Client: The target is a DUF3221 domain-containing protein from Bacillaceae: MIRMAAVILLFNSLLLPGCMQTSVPDDHPHLFGTVVDHQHSHGRIQIRTDRDESEQQLIWLIEHLDSVIVASDEQPVTVSSVRRGMEVEVWVMDPESMEEQRRAVIDTMVVYETN

The starting nanobody, numbered sequentially like the target, is: EVQLVESGGGLVQPGGSLRLSCTASGMFGRGYEIGWYRQAPGNQRELAATISSTGRTKYADSVKGRFTISRDKNTVYLQMNSLKPEDTAVYYCHLLRLGWLKPDGDYWGQGTQVTVSS

Here is the predicted structure of the unmutated complex.
Amino acid sequence: MIRMAAVILLFNSLLLPGCMQTSVPDDHPHLFGTVVDHQHSHGRIQIRTDRDESEQQLIWLIEHLDSVIVASDEQPVTVSSVRRGMEVEVWVMDPESMEEQRRAVIDTMVVYETN
Amino acid sequence: EVQLVESGGGLVQPGGSLRLSCTASGMFGRGYEIGWYRQAPGNQRELAATISSTGRTKYADSVKGRFTISRDKNTVYLQMNSLKPEDTAVYYCHLLRLGWLKPDGDYWGQGTQVTVSS
């Protein structure tokens, strides 16, 4: 008998067995970048968003209580599992505040392993 | 400049299959979403399927389970199975270049006709 995990999922979800939780927004991400640094104990990850040398940006991403961080299969992961070299897609909570700042609060982030 | 070259459309009977392809060229960076939108006569253009540069896929509800998007380097494929007359449309390849804060490039192919009729 599958013990607690299967029963808990049936009670806590949409009552749809086999349904994958989807926490990733339907719209396109605000940022795409590569992790270049981190301060996991403070819930912070630095990414480089670049398409060519003239547009390279370094952004600090801040974890919030409501932040959702998932792997490519949409399974939740902790911010401590996010390492240098990983690529990320990020939806931020207040994109307007980023125009003059190099910091953003994570709404949702999808993390990908490096090649 | 980004260019998208589509192929694979045609006429097929209901229940049949088609495979569309789109090859992207030019400078679109490492962060992008590429895929297919479709437009039936008299309707607005709507999403069918997209895949990100990292492999994350998204499908319209009307095609889930029947269409599969995949990517090999700069070429994206849409495998369309169990085709229905409702799938008749012009299918456009679309590339959205992800930028800082918001997309900074939006590119469309010329479109390829898919017709599903008996």
């Amino acid at each position: 008998m599958i013990r607690m995990a299967a029963v808990i999922l049936l009670f806590n979800s949409l009552l749809l067995p086999g349904c994958m939780q989807t926490s990733v927004p339907d719209d396109h991400p605000h940022l795409f970048g590569t992790v270049v640094d981190h301060q996991h104990s403070h819930g912070r990850i630095q990414i480089r968003t670049d398409r060519d040398e003239s547009e390279q940006q370094l952004i600090w991403l801040i974890e919030h209580l409501d932040s959702v961080i998932v792997a490519s299969d949409e399974q939740p992961v902790t911010v401590s599992s996010v390492r240098r070299g990983m690529e990320v897609e990020v939806w931020v909570m207040d994109p307007e505040s980023m125009e003059e700042q190099r910091r953003a609060v994570i709404d949702t982030m999808v993390v990908y392993e490096t090649n | 400049e980004v260019q998208l070259v589509e192929s694979g459309g045609g006429l097929v009977q209901p229940g049949g299959s088609l495979r569309l392809s789109c090859t992207a060229s030019g400078m679109f960076g490492r962060g992008y979403e590429i895929g297919w939108y479709r437009q039936a006569p008299g309707n607005q253009r709507e999403l069918a399927a997209t895949i990100s540069s990292t492999g994350r896929t998204k499908y319209a509800d009307s095609v889930k389970g029947r269409f599969t998007i995949s990517r090999d380097k700069n070429t994206v494929y849409l495998q369309m199975n169990s085709l229905k007359p409702e799938d008749t449309a012009v299918y456009y390849c679309h590339l959205l270049r992800l930028g800082w804060l918001k997309p900074d490039g939006d590119y469309w192919g010329q479109g390829t006709q898919v017709t599903v009729s008996s």

Consultant: All structures and binding changes here are computed predictions, not measurements.

Client: Could Gly31Ser+Leu101Val boost binding?

Consultant: No, it is predicted to reduce binding. Binder Gly31 only grazes target Phe32, while binder Leu101 makes a backbone hydrogen bond with target His30 and rests against Met98. The variant has no reliable predicted pose, so the cause is unclear. The starting design remains the baseline.

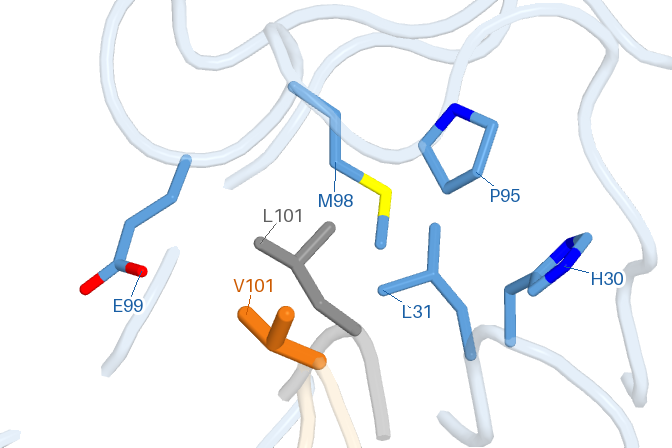
Leu101Val near target His30 and Met98, with the old side chain gray, the new one orange and target residues blue. Throughout, dashed lines are the polar contacts of just the one model drawn; the text goes by what most predictions agree on, which may be fewer bonds.

Client: Imagine the baseline with Ser52Arg+Leu96Thr. How does its affinity compare?

Consultant: Predicted affinity is higher. In the binder's CDR2, Ser52 hardly reaches target Glu89. The long, positive arginine forms a salt bridge with it, lies against target His28 and hydrogen-bonds to the Asp27 backbone. Binder Thr96 gives up most of leucine's contact with His28, so arginine seems the likelier contributor. Binder Arg56 also gains a salt bridge to target Glu74, and binder Gly99 a backbone bond to target Phe32. Both swaps enter the baseline.

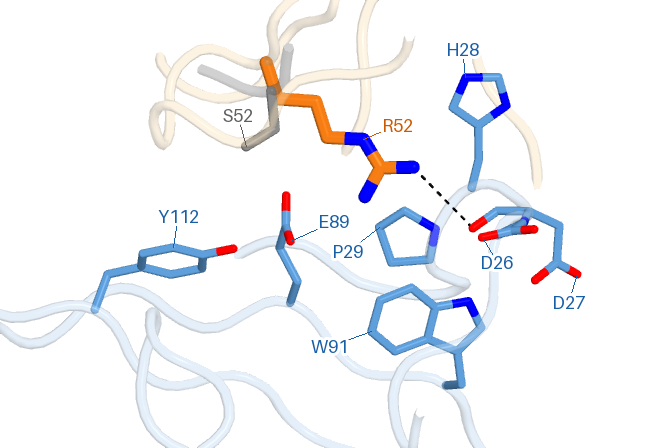
Ser52Arg with target Asp27, His28 and Glu89.

Client: What does Arg56Met+Leu98Trp do to affinity?

Consultant: It lowers predicted affinity. Neutral Met56 touches target Ser72 and Val110 but cannot keep arginine's salt bridge to Glu74. Trp98 spreads from target His28 onto Pro29, Phe32 and Glu89, yet binder Glu33 loses His28 and binder Gly99 loses its backbone bond. The extra packing apparently fails to repay those polar losses.

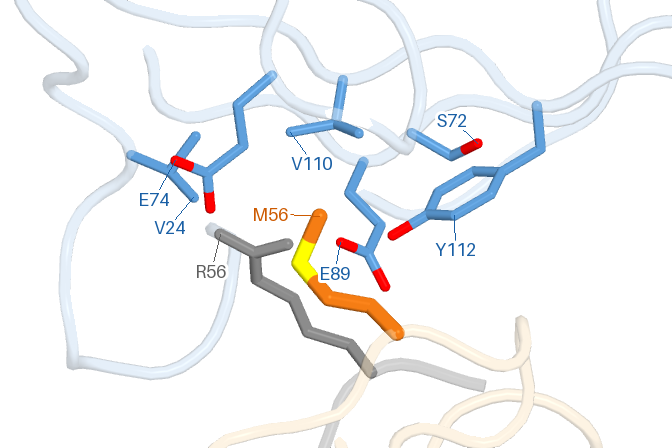
Arg56Met among target Val24, Ser72, Glu74 and Val110.

Client: Tell me if Thr54Tyr+Thr96Asn compromises binding.

Consultant: Yes, predicted binding suffers badly. Binder Thr54 fits against target Phe32, Glu89 and Tyr112 and hydrogen-bonds to Glu89, while binder Thr96 just brushes target His28. Tyrosine may be too bulky for threonine's place, but with no dependable pose that is a guess.

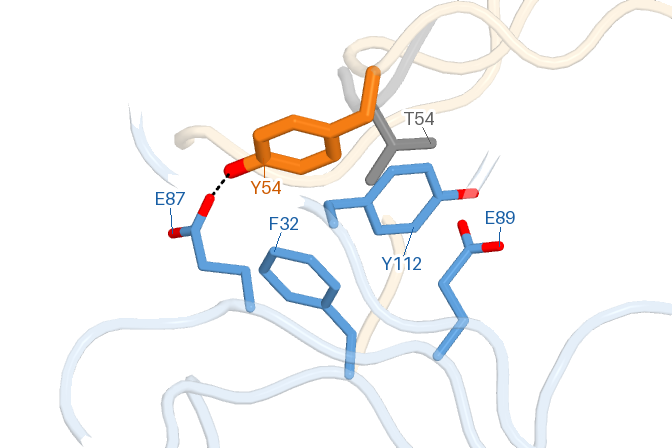
Thr54Tyr beside target Phe32, Glu89 and Tyr112.

Client: Could Ser53Asp+Pro103Glu strengthen binding?

Consultant: No, it is expected to weaken it greatly. Binder Ser53 lightly touches target Phe32, and Pro103 in CDR3 sits against target His28. The variant finds no convincing pose. It adds negative charge near an already acidic surface and removes a proline that may shape the loop, and either could hurt.

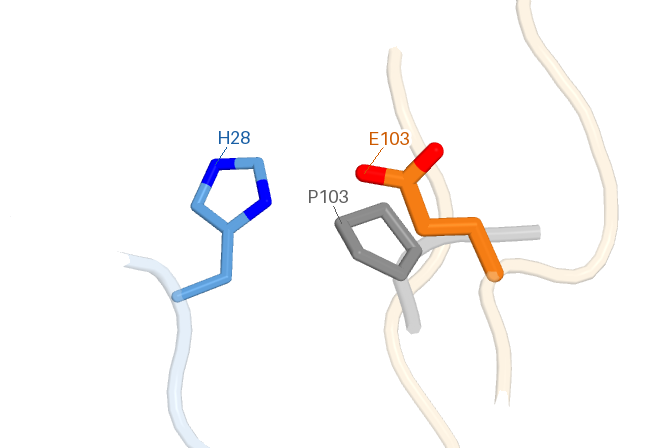
Pro103Glu next to target His28.

Client: Suppose only Arg52Ile+Leu101Ile changes. How does affinity compare?

Consultant: It is predicted to fall below the baseline. Ile101 keeps leucine's backbone bond to target His30 and its packing on Pro95 and Met98. Ile52 touches target Phe32 and Glu89, but arginine's salt bridge and its bond to Asp27 are gone, as is binder Thr54's bond to Glu89. That points toward position 52, where a hydrocarbon cannot pair with the target's charge.

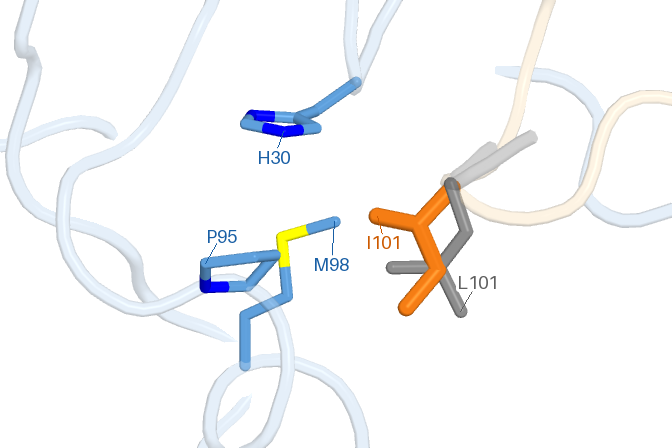
Leu101Ile against target His30, Pro95 and Met98.

Client: How does Arg52Ser+Trp100Phe affect affinity?

Consultant: Predicted affinity drops. Binder Phe100 keeps most of tryptophan's contacts, including target Leu31, Ile59 and Met98, though not Arg51. Binder Ser52 again scarcely reaches target Glu89, and the Arg56 salt bridge and Gly99 backbone bond that arrived alongside Arg52 disappear. Losing arginine is the more plausible cause.

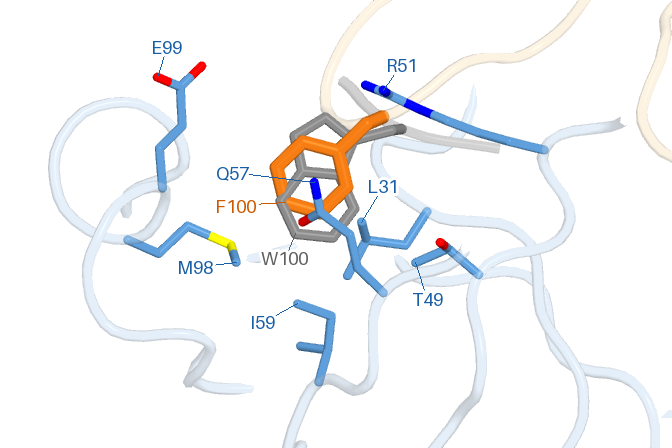
Trp100Phe among target Leu31, Thr49, Gln57, Ile59 and Met98.

Client: Does Arg52Leu+Gly99Ala compromise binding?

Consultant: Yes, severely, according to the prediction. Leucine cannot supply arginine's polar links to target Asp27 and Glu89. Binder Gly99 bonds backbone to backbone with target Phe32, and at such close range even alanine's methyl group might not fit. No trustworthy pose emerges to separate these effects.

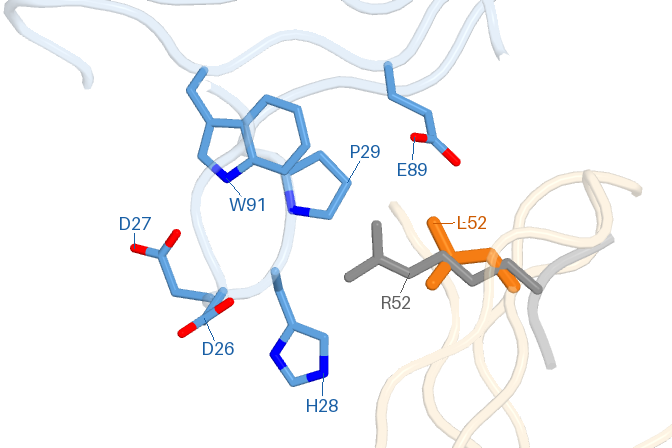
Arg52Leu near target Asp27, His28 and Glu89.

Client: Could Phe28Tyr+Arg30Ser boost binding?

Consultant: Yes, it is predicted to. In CDR1, Phe28 has no lasting target contact, whereas Tyr28 settles against target Glu53. Binder Ser30 replaces arginine's salt bridge to target Glu87 with a hydrogen bond, so a small polar group seems sufficient there. Binder Leu98 also gains target Phe32, although Arg52 loses its bond to target Asp27. Neither swap can take sole credit, and both join the baseline.

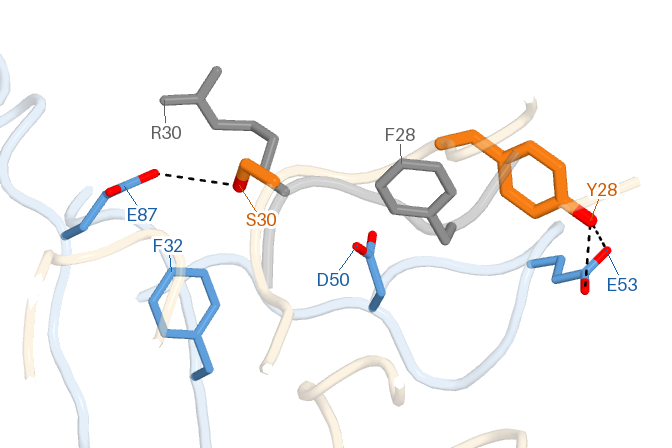
Arg30Ser+Phe28Tyr with target Phe32, Asp50, Glu53 and Glu87.

Client: Picture a version with Glu33Arg+Leu98Val. How would it compare?

Consultant: Its expected affinity is lower. Binder Glu33 lies against target His28 and hydrogen-bonds to it, while arginine makes only glancing contact. Val98 adds target Pro29 and Leu31 to leucine's partners, but binder Gly99 and Trp100 lose their backbone bonds to target Phe32 and Asp50. Those bonds and the acid beside the histidine may matter more than wider packing.

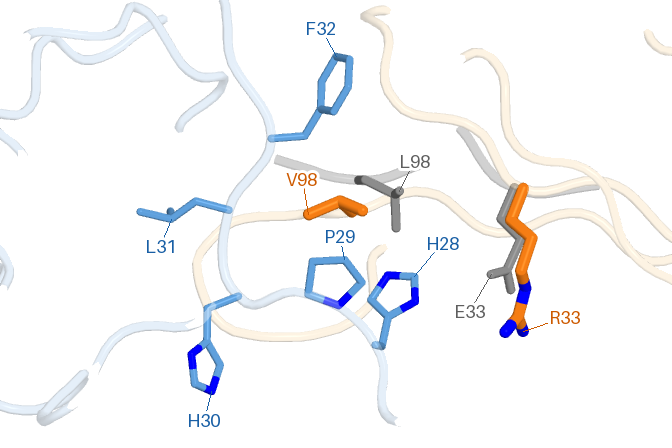
Leu98Val+Glu33Arg with target His28, Pro29, Leu31 and Phe32.

Client: What does Tyr28Lys+Arg52Asn do?

Consultant: It lowers predicted affinity sharply. The binder gives up the ring resting on target Glu53, and asparagine is too short and uncharged to reproduce the salt bridge to target Glu89. No credible pose shows whether lysine finds a partner.

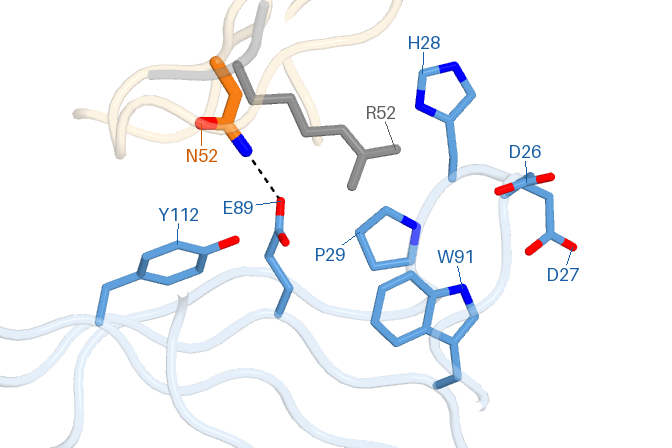
Arg52Asn near target His28 and Glu89.

Client: Tell me whether Glu33Leu+Pro103Leu harms binding.

Consultant: Yes, the predicted harm is large. Both original binder residues contact target His28, and leucine offers neither glutamate's hydrogen bond nor proline's rigidity. Disturbing the histidine's surroundings could explain it, though the pose is too uncertain to tell.

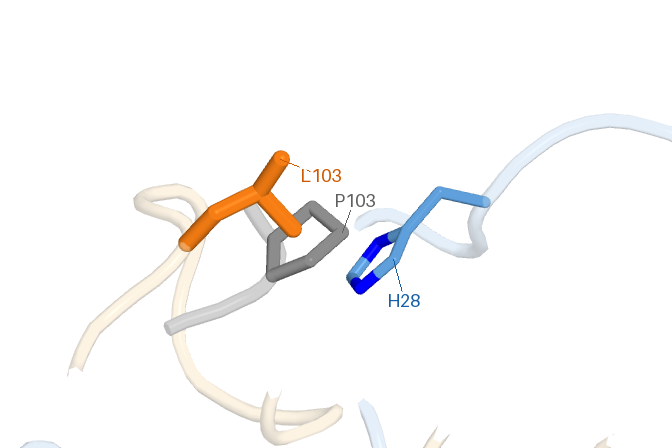
Pro103Leu beside target His28.

Client: Could Arg52Glu+Pro103Thr improve binding?

Consultant: No, it is predicted to reduce binding a great deal, and no reliable pose appears. Binder Glu52 would face target Glu89 with the same charge, turning attraction into probable repulsion. The proline against target His28 is also lost, so the blame may be shared.

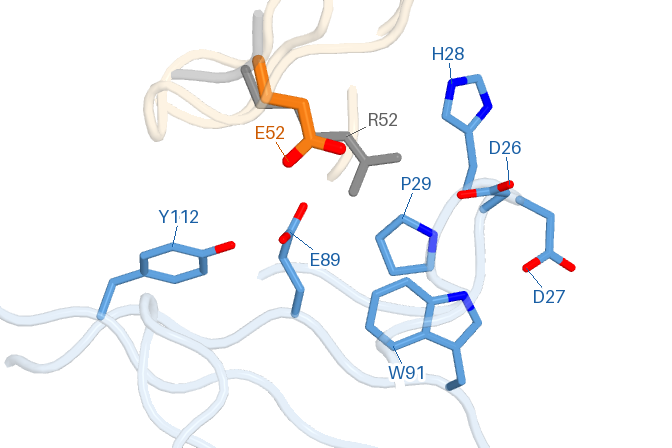
Arg52Glu with target Asp26, Asp27 and Glu89.

Client: Imagine Tyr28Phe+Arg56Lys as the only difference. Where does affinity stand?

Consultant: Below the baseline, in the prediction. Binder Phe28 still touches target Glu53 and adds Asp52. Binder Arg56 here forms salt bridges with target Glu74 and Glu89 and hydrogen-bonds to Tyr112, whereas lysine merely skims Glu74. Charge alone seems insufficient, perhaps because arginine's broad tip can engage several partners at once.

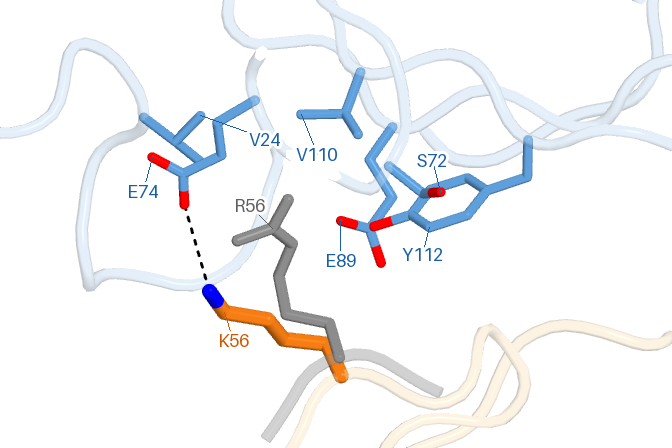
Arg56Lys among target Glu74, Glu89 and Tyr112.

Client: What does Trp100Phe+Asp104Phe do to affinity?

Consultant: It raises predicted affinity. Binder Asp104 by now hardly touches target Asp52, while Phe104 lies along target Asp50, Arg51, Asp52 and Glu53. Replacing an acid with a broad ring plausibly suits this mostly acidic stretch. Phe100 keeps most of tryptophan's contacts, losing target Ile59 but adding Glu99 and a hydrogen bond to Thr49. Binder Arg97 also gains a salt bridge to target Asp50, though Tyr28 leaves target Glu53. Position 104 shows the bigger change in contacts, but its effect is not isolated. The baseline takes both swaps.

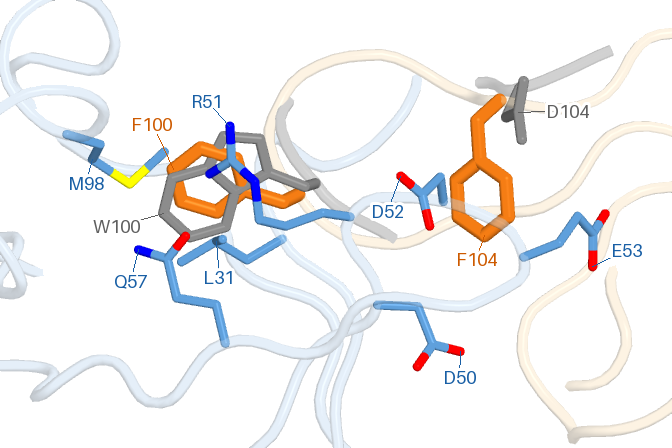
Trp100Phe+Asp104Phe with target Leu31, Asp50, Arg51, Asp52, Glu53 and Met98.

Client: Tell me if Arg97Asn+Leu98Ser compromises binding.

Consultant: Yes, predicted binding falls steeply. Binder Arg97 forms salt bridges with target Asp50 and Glu53, while asparagine holds no stable contact. Ser98 still touches target Phe32 and hydrogen-bonds to His28, but binder Glu33 lets go of that histidine. Binder Tyr28 moves onto the acids, apparently without making up for the lost charge pairing.

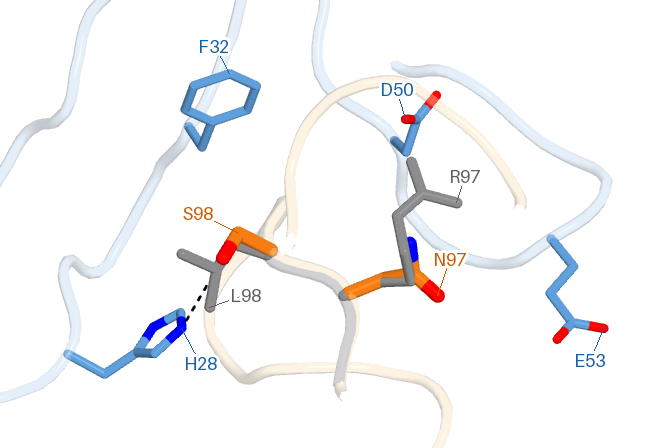
Leu98Ser+Arg97Asn with target His28, Phe32, Asp50 and Glu53.

Client: Could Gly105Arg+Tyr107Trp boost binding?

Consultant: No, it is expected to reduce it. Binder Arg105 makes a salt bridge to target Glu53 where glycine has no steady contact, but Trp107 loses tyrosine's hydrogen bond to that same residue. Binder Leu98 also slips off target Phe32, and Leu101 off target Glu99. The new charge pair may come at a cost to CDR3's fit.

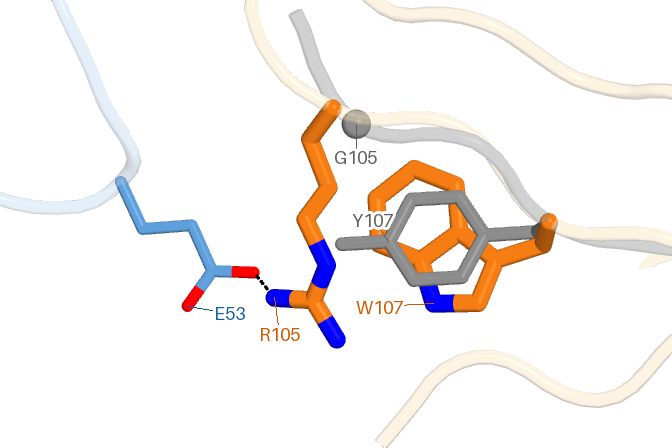
Tyr107Trp+Gly105Arg beside target Glu53.

Client: Which design is best overall?

Consultant: The one carrying Phe28Tyr+Arg30Ser+Ser52Arg+Leu96Thr+Trp100Phe+Asp104Phe. It is predicted to bind far better than the start, with moderate confidence in its interface. Its sequence is: EVQLVESGGGLVQPGGSLRLSCTASGMYGSGYEIGWYRQAPGNQRELAATIRSTGRTKYADSVKGRFTISRDKNTVYLQMNSLKPEDTAVYYCHLTRLGFLKPFGDYWGQGTQVTVSS

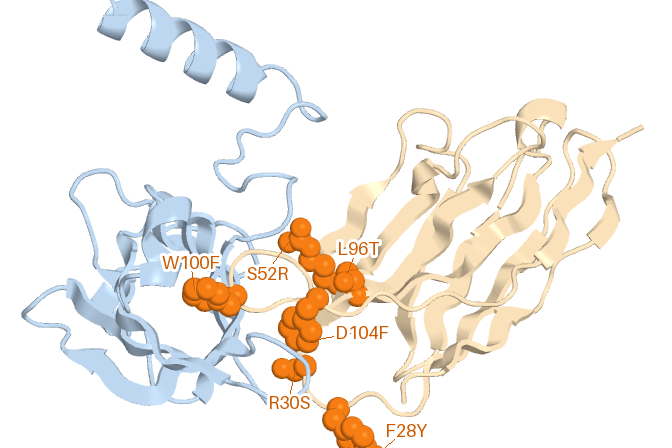
The final complex, with the target pale blue, the binder pale orange and side chains that differ from the start as orange spheres.

Client: What does this target want from a binder?

Consultant: The predictions favor arginines facing its acids: binder Arg52 at target Glu89, Arg56 at Glu74, and Arg97 at Asp50 and Glu53. They favor polar partners nearby too, with binder Ser30 at target Glu87, Thr54 at Glu89 and Tyr107 at Glu53. Target His28 is best surrounded by binder Glu33, Leu98 and Pro103.

In CDR3, they favor Gly99, an aromatic residue at 100 and Leu101, whose backbones bond to target Phe32, Asp50 and His30 respectively. The latter two side chains cover target Met98, while binder Phe104 covers the stretch from target Asp50 to Glu53.

Swaps come in pairs, so individual preferences are inferences. Still, the predictions argue against replacing those arginines, adding acids near the target's acidic surface, enlarging binder Thr54 or Gly99, removing Pro103, or gaining packing at the expense of backbone hydrogen bonds.